The target is a DUF3006 domain-containing protein from Bacillota, or possibly one domain of it. Its binding site combined strands and loops bearing several acidic residues with a helical stretch rich in hydrophobic side chains.

Target sequence: MGKKGIIDRFEGDFAVIETVDGRMINIKKHLLPENAREGDVIDLEHLSIDETSTRLRKEKIERLAERLFED

Starting nanobody: DVQLVESGGGLVQAGGSLRLSCAASGFTSKNAQEYWGRQAPGKGREWVSGIKDSGEKTYYADSVKGRFTISRDNAKNTLYLQMNNLKPEDTALYYCARVSINWKLSYYWGQGTQVTVSS

Co-folded model of the target and the binder:
């Protein structure tokens, strides 16, 4: 697996990205795809959206939210 | 040390209003999906409202739509629920919940604040 990160937020001209080791790095927004959004998984070697990982994580997030209201 | 703490509950007459707060502390990641839920005595936990995308998307259960408003103050890392036109059936322990969007997806919930609506 190459290096990956998750867009945590945007601040000004930067995306703040959490890397897999838990560090926060800043990458200029213009270096990322125009459609990149918070929560997207980024391939840091190619500065591209990992669409499969992003979709799978969105599904996991929905399942976790459902568990908050199961009992 | 992550923590969610609710406040603003109390006793109010039907038709009244309350504003609940949920203060979040100890979170490094700011990307999260946040919710209000409630639990009446002897009943299961009911979803009430949710907020996503740093406040840009809000969602409501049909039973509260038009009466309740979820919001957040990102600078204070605080979630709010404005409750208007309260009814006795709104009586419940109200709690906030959070799904933190980080590599280790995790969820948290607070202990809750009691809302009692009398007729």

All structures and binding outcomes described here were computed, not measured. Residues are numbered sequentially along each chain, rather than by an antibody scheme.

Initially, the binder's CDR1 loop met target Asp8 and Arg9, while CDR3 reached both the strands and the helix running through Arg57 to Leu68. Each variant was built on and compared with the baseline, meaning the best design so far.

## Variant 1: E34D

The E34D mutation was predicted to compromise affinity for the target. Binder Glu34, in CDR1, had no consistent target contact, yet shortening it by one carbon left the complex without a reliable model. The contacts did not explain why.

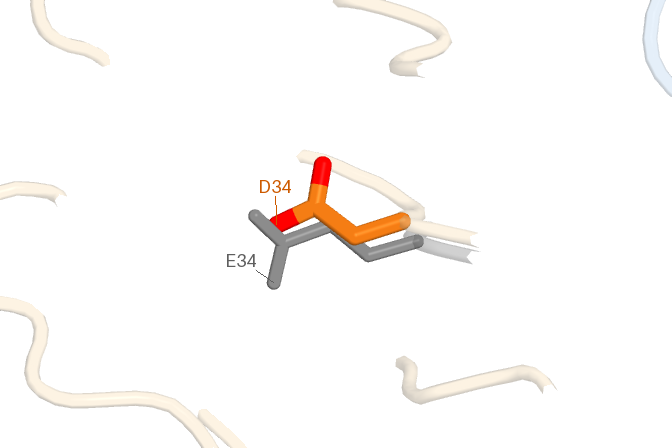
E34D is shown with the old side chain gray and the new one orange; target residues, otherwise blue, are too distant to be drawn. Only one of the repeated predictions is pictured each time, with dashes for its possible hydrogen bonds; the discussion ignores those that don't recur across predictions.

## Variant 2: N31L

N31L roughly matched the baseline in predicted binding and was not kept. In CDR1, leucine preserved Asn31's backbone hydrogen bond and packing with target Asp8, and also reached target Glu38. Meanwhile, binder Lys30 came close to the similarly charged target Arg9, which may have offset any gain.

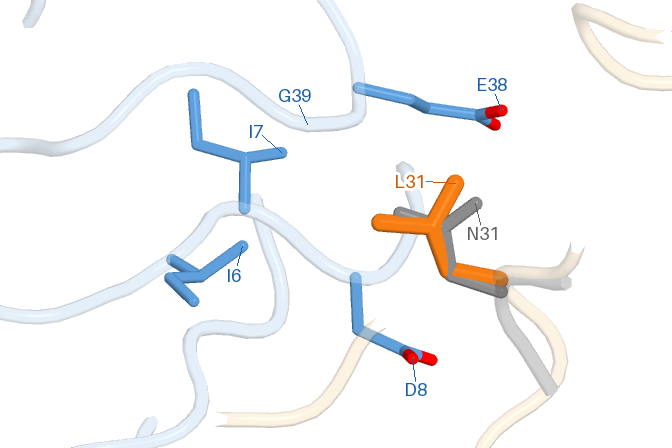
N31L is shown with target Ile6, Ile7, Asp8, Glu38 and Gly39.

## Variant 3: T28I/N31Y

The prediction for T28I/N31Y was a setback. In CDR1, Thr28 had only grazed target Met24, whereas Asn31 had engaged Asp8. The variant could not be placed with confidence. Tyrosine may have been too bulky, but neither mutation was tested alone.

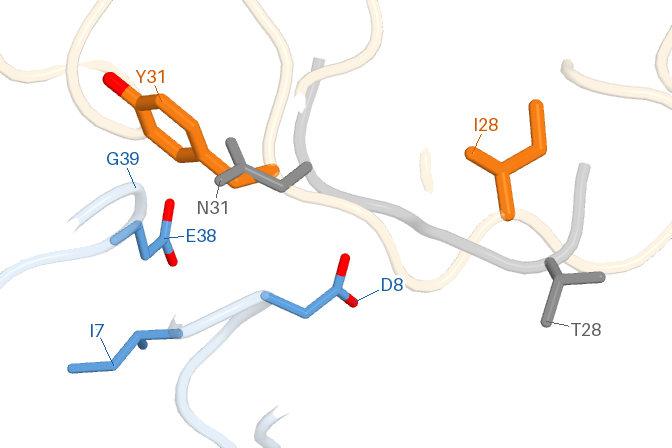
T28I/N31Y is shown with target Ile7, Asp8, Glu38 and Gly39.

## Variant 4: N31D/Y108P

The N31D/Y108P mutations weakened predicted affinity, and no dependable binding arrangement emerged. Aspartate would have put a negative charge near target Asp8 and Glu38. Binder Tyr108 had no stable target contact, but proline could have distorted CDR3. Either change might have been responsible.

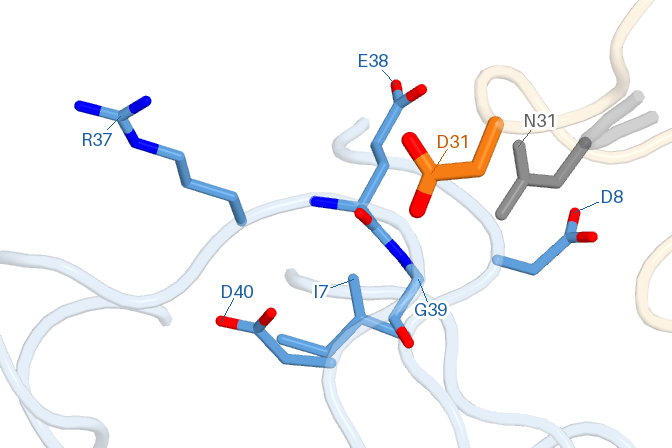
N31D, with the variant laid onto the earlier design's pose, is shown near target Asp8, Arg37, Glu38 and Asp40.

## Variant 5: N102Y

N102Y underperformed the baseline in the predictions. Binder Asn102, in CDR3, had made a backbone hydrogen bond to target Arg57, and with tyrosine the binder's placement became uncertain. Since that bond need not depend on side-chain identity, asparagine may have mattered for the loop's shape.

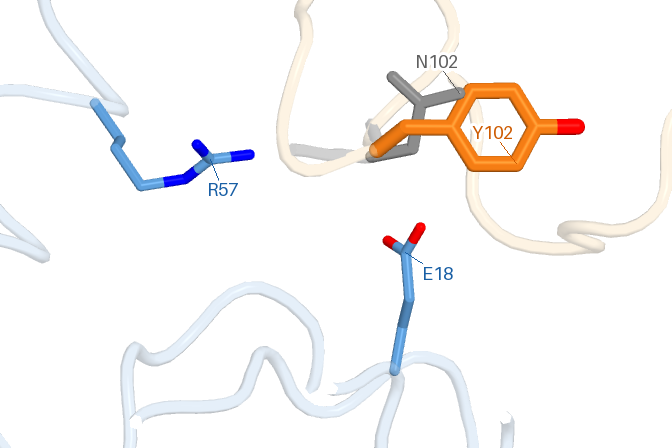
N102Y is shown with target Glu18 and Arg57.

## Variant 6: S29I/Y35M

S29I/Y35M amounted to a computed setback, with no trustworthy model of the complex. These CDR1 mutations removed both Ser29, which had hydrogen-bonded to target Asp8, and the Tyr35 ring, which had rested against target Ala65, Leu68 and Phe69. Flexible methionine may have covered that hydrophobic patch poorly, though the two effects could not be separated.

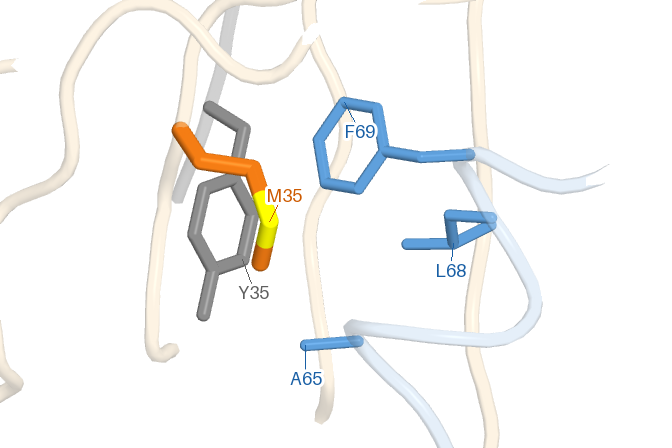
Y35M is shown with target Ala65, Leu68 and Phe69.

## Variant 7: A97V

The A97V mutation left predicted affinity about the same. At the base of CDR3, Ala97 had just brushed target Leu68, and the larger valine lay against Phe69. This added hydrophobic contact brought no clear benefit, so alanine stayed.

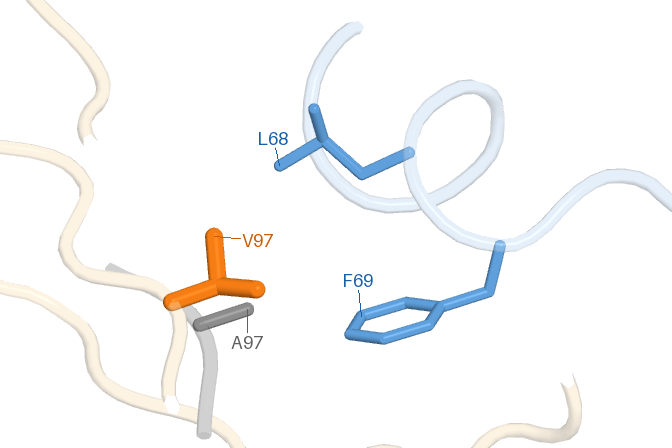
A97V is shown with target Leu68 and Phe69.

## Variant 8: I101R

I101R was about level with the baseline in modelled binding and was set aside. In CDR3, arginine retained Ile101's packing against target Ile61 and added a backbone hydrogen bond to Arg57. Its hydrocarbon stem could have stood in for isoleucine, while its charge near Arg57 may have carried a cost.

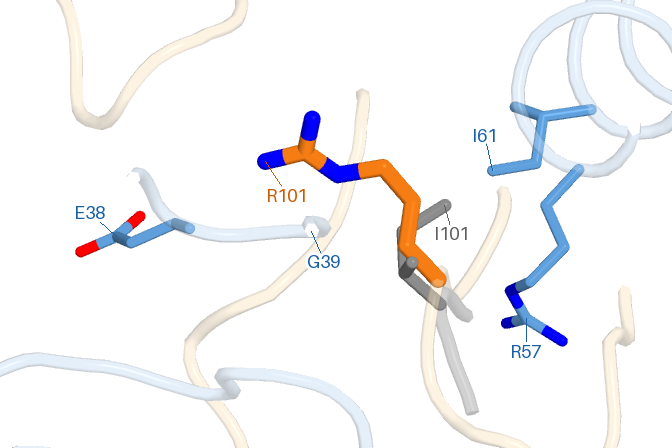
I101R is shown with target Glu38, Gly39, Arg57 and Ile61.

## Variant 9: N102F

For N102F, the predicted result was a step backward. Asn102 had formed a backbone bond to target Arg57, but phenylalanine, like tyrosine, gave no convincing complex. That suggested the problem lay in adding a ring or losing asparagine, rather than in tyrosine's hydroxyl.

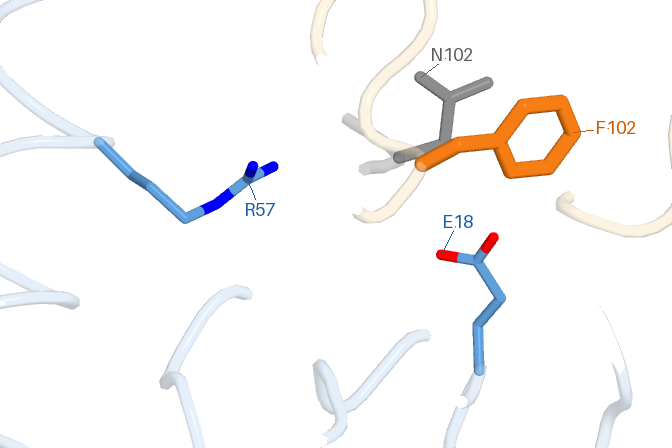
N102F is shown with target Glu18 and Arg57.

## Variant 10: S29N/I101L

The S29N/I101L mutations boosted predicted affinity, and this variant became the baseline. Binder Asn29 gave up serine's hydrogen bond to target Asp8 and only skimmed Asp8 and Met24. Binder Leu101 stayed against target Ile61 and gained a backbone hydrogen bond to Arg57. Arginine had gained that bond without benefit, so an uncharged side chain may have suited the spot better. Still, neither mutation could be credited alone.

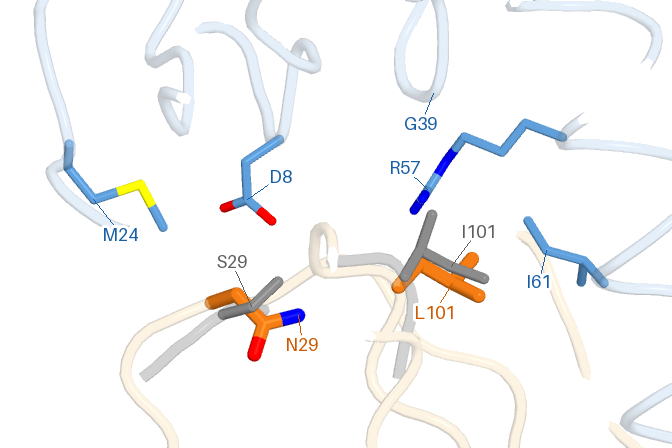
S29N/I101L is shown with target Asp8, Met24, Gly39, Arg57 and Ile61.

## Variant 11: L105Y

L105Y fell short of the new baseline in predicted binding. In CDR3, tyrosine kept Leu105's contacts with target Arg57, Lys60, Ile61 and Leu64 and added a hydrogen bond to Arg57. Binder Tyr95 also gained contact with target Phe69. These gains did not explain the loss; perhaps the smaller leucine fitted the helix more comfortably.

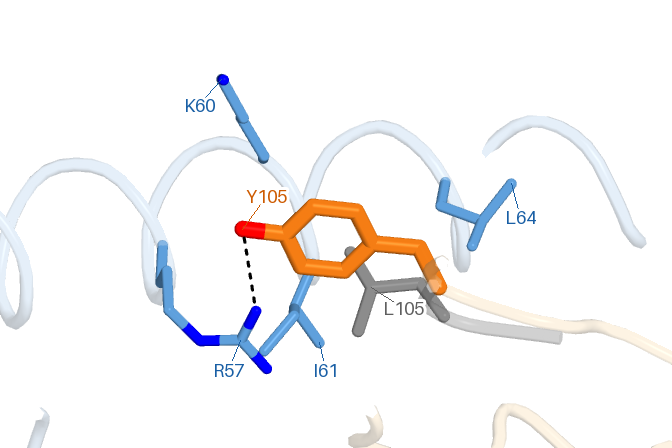
L105Y is shown with target Arg57, Lys60, Ile61 and Leu64.

## Variant 12: N29L

The computed outcome for N29L was a setback. Where binder Asn29 had lightly touched target Asp8 and Met24, leucine pressed against Asp8, and binder Tyr95 again picked up target Phe69. Covering a carboxylate without offering a hydrogen bond is generally costly, which may have favored a polar residue here.

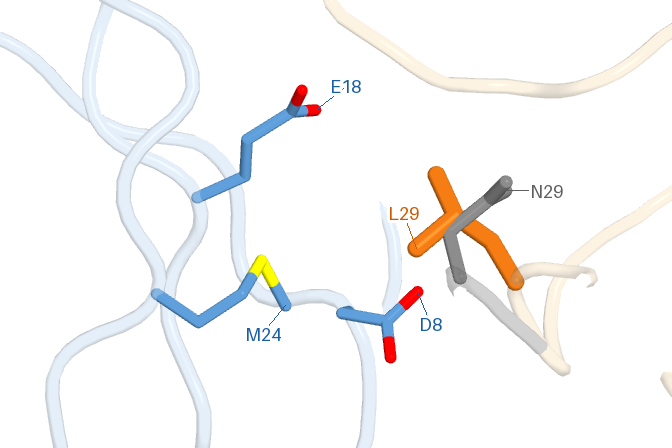
N29L is shown with target Asp8, Glu18 and Met24.

## Variant 13: N31L

The N31L mutation, now alongside S29N/I101L, raised predicted affinity and was carried forward. As before, leucine kept the backbone bond and packing with target Asp8 and added contact with Glu38, plausibly along its carbon stem. This time no new close approach arose between binder Lys30 and target Arg9, which may explain the difference. The same mutation thus fared differently in two backgrounds.

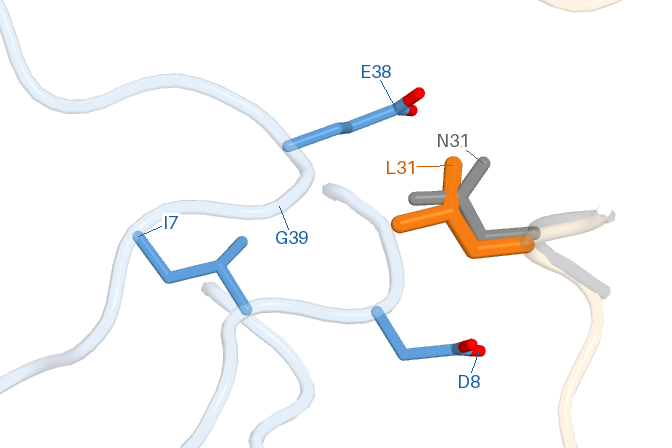
N31L is shown with target Ile7, Asp8, Glu38 and Gly39.

## Variant 14: K30W/L31F

K30W/L31F was predicted to underperform the baseline by a wide margin. Both CDR1 positions kept their backbone bonds to target Asp8 and their packing partners, Arg9 for Trp30 and Asp8 and Glu38 for Phe31. Phe31 also reached target Gly39, and binder Lys52 gained a salt bridge to target Glu62. The contacts offered no explanation, though crowding by the rings or losing lysine's charge near an acidic surface could have contributed.

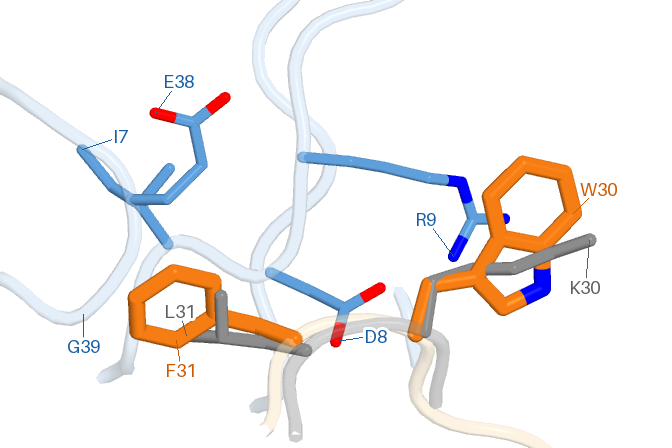
K30W/L31F is shown with target Ile7, Asp8, Arg9, Glu38 and Gly39.

## Variant 15: S54N

S54N was a neutral change in the predictions and was not retained. Binder Ser54, in CDR2, had originally hydrogen-bonded to target Glu38 but by now made only glancing contact, as did asparagine. The salt bridge between binder Lys52 and target Glu62 appeared again without evident benefit.

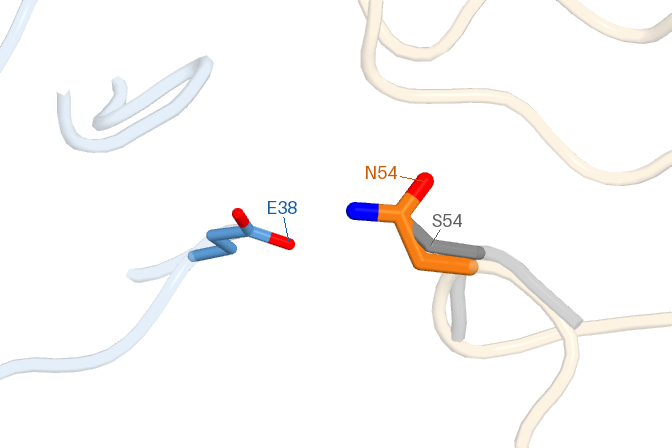
S54N is shown with target Glu38.

## Variant 16: Y107V

The Y107V mutation greatly boosted predicted affinity and was kept. In CDR3, valine lay against target Leu64 and Leu68, just as Tyr107 had, so the contacts alone did not account for the gain. A compact, nonpolar side chain may have let the binder settle more snugly against the helix.

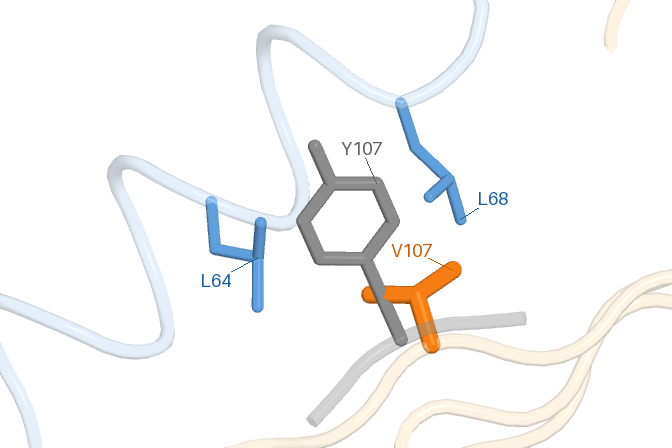
Y107V is shown with target Leu64 and Leu68.

## The resulting design and what the target favored

The best design overall was variant 16, carrying S29N/N31L/I101L/Y107V, and its predicted binding was far better than that of the starting nanobody.

Final sequence: DVQLVESGGGLVQAGGSLRLSCAASGFTNKLAQEYWGRQAPGKGREWVSGIKDSGEKTYYADSVKGRFTISRDNAKNTLYLQMNNLKPEDTALYYCARVSLNWKLSVYWGQGTQVTVSS

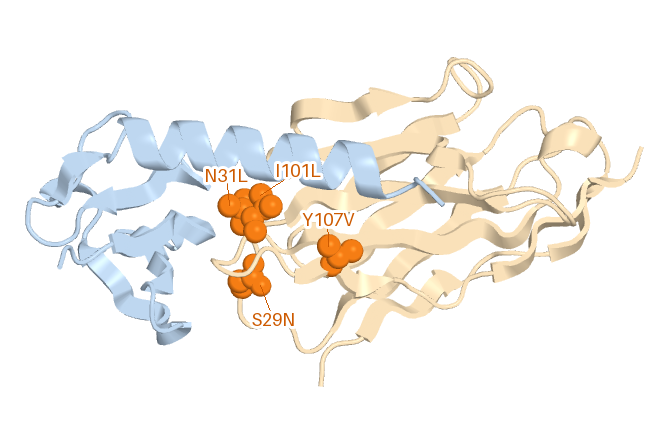
The whole final complex is shown with the target pale blue, the binder pale orange and the side chains that differ from the start as orange spheres.

Along the target's helix and the adjoining Phe69, the predictions favored a hydrophobic binder surface. Aliphatic Val99, Leu101, Leu105 and Val107 together covered target Ile61, Leu64 and Leu68, while aromatic Tyr35, Trp47, Tyr95 and Trp109 gathered around target Phe69. On the strands, binder Trp103 packed broadly and hydrogen-bonded to target Glu18 and Thr19, although no mutation tested its importance.

Near target Asp8, the predictions favored backbone hydrogen bonds from binder Lys30 and Leu31, with polar asparagine preferred over leucine at position 29. Leu31 helped only once Asn29 and Leu101 were present. Binder Leu101 and Asn102 made the corresponding backbone bonds to target Arg57.

The predictions argued against aromatic rings at binder position 102, tyrosine at 105 or 107, and shortening Glu34. Rings at 30 or 31, aspartate at 31, methionine at 35 and proline at 108 were also suspect, but appeared only in paired mutations. Overall, they favored preserving the backbone bonds and the existing aromatic cluster while facing the helix with modestly sized aliphatic side chains.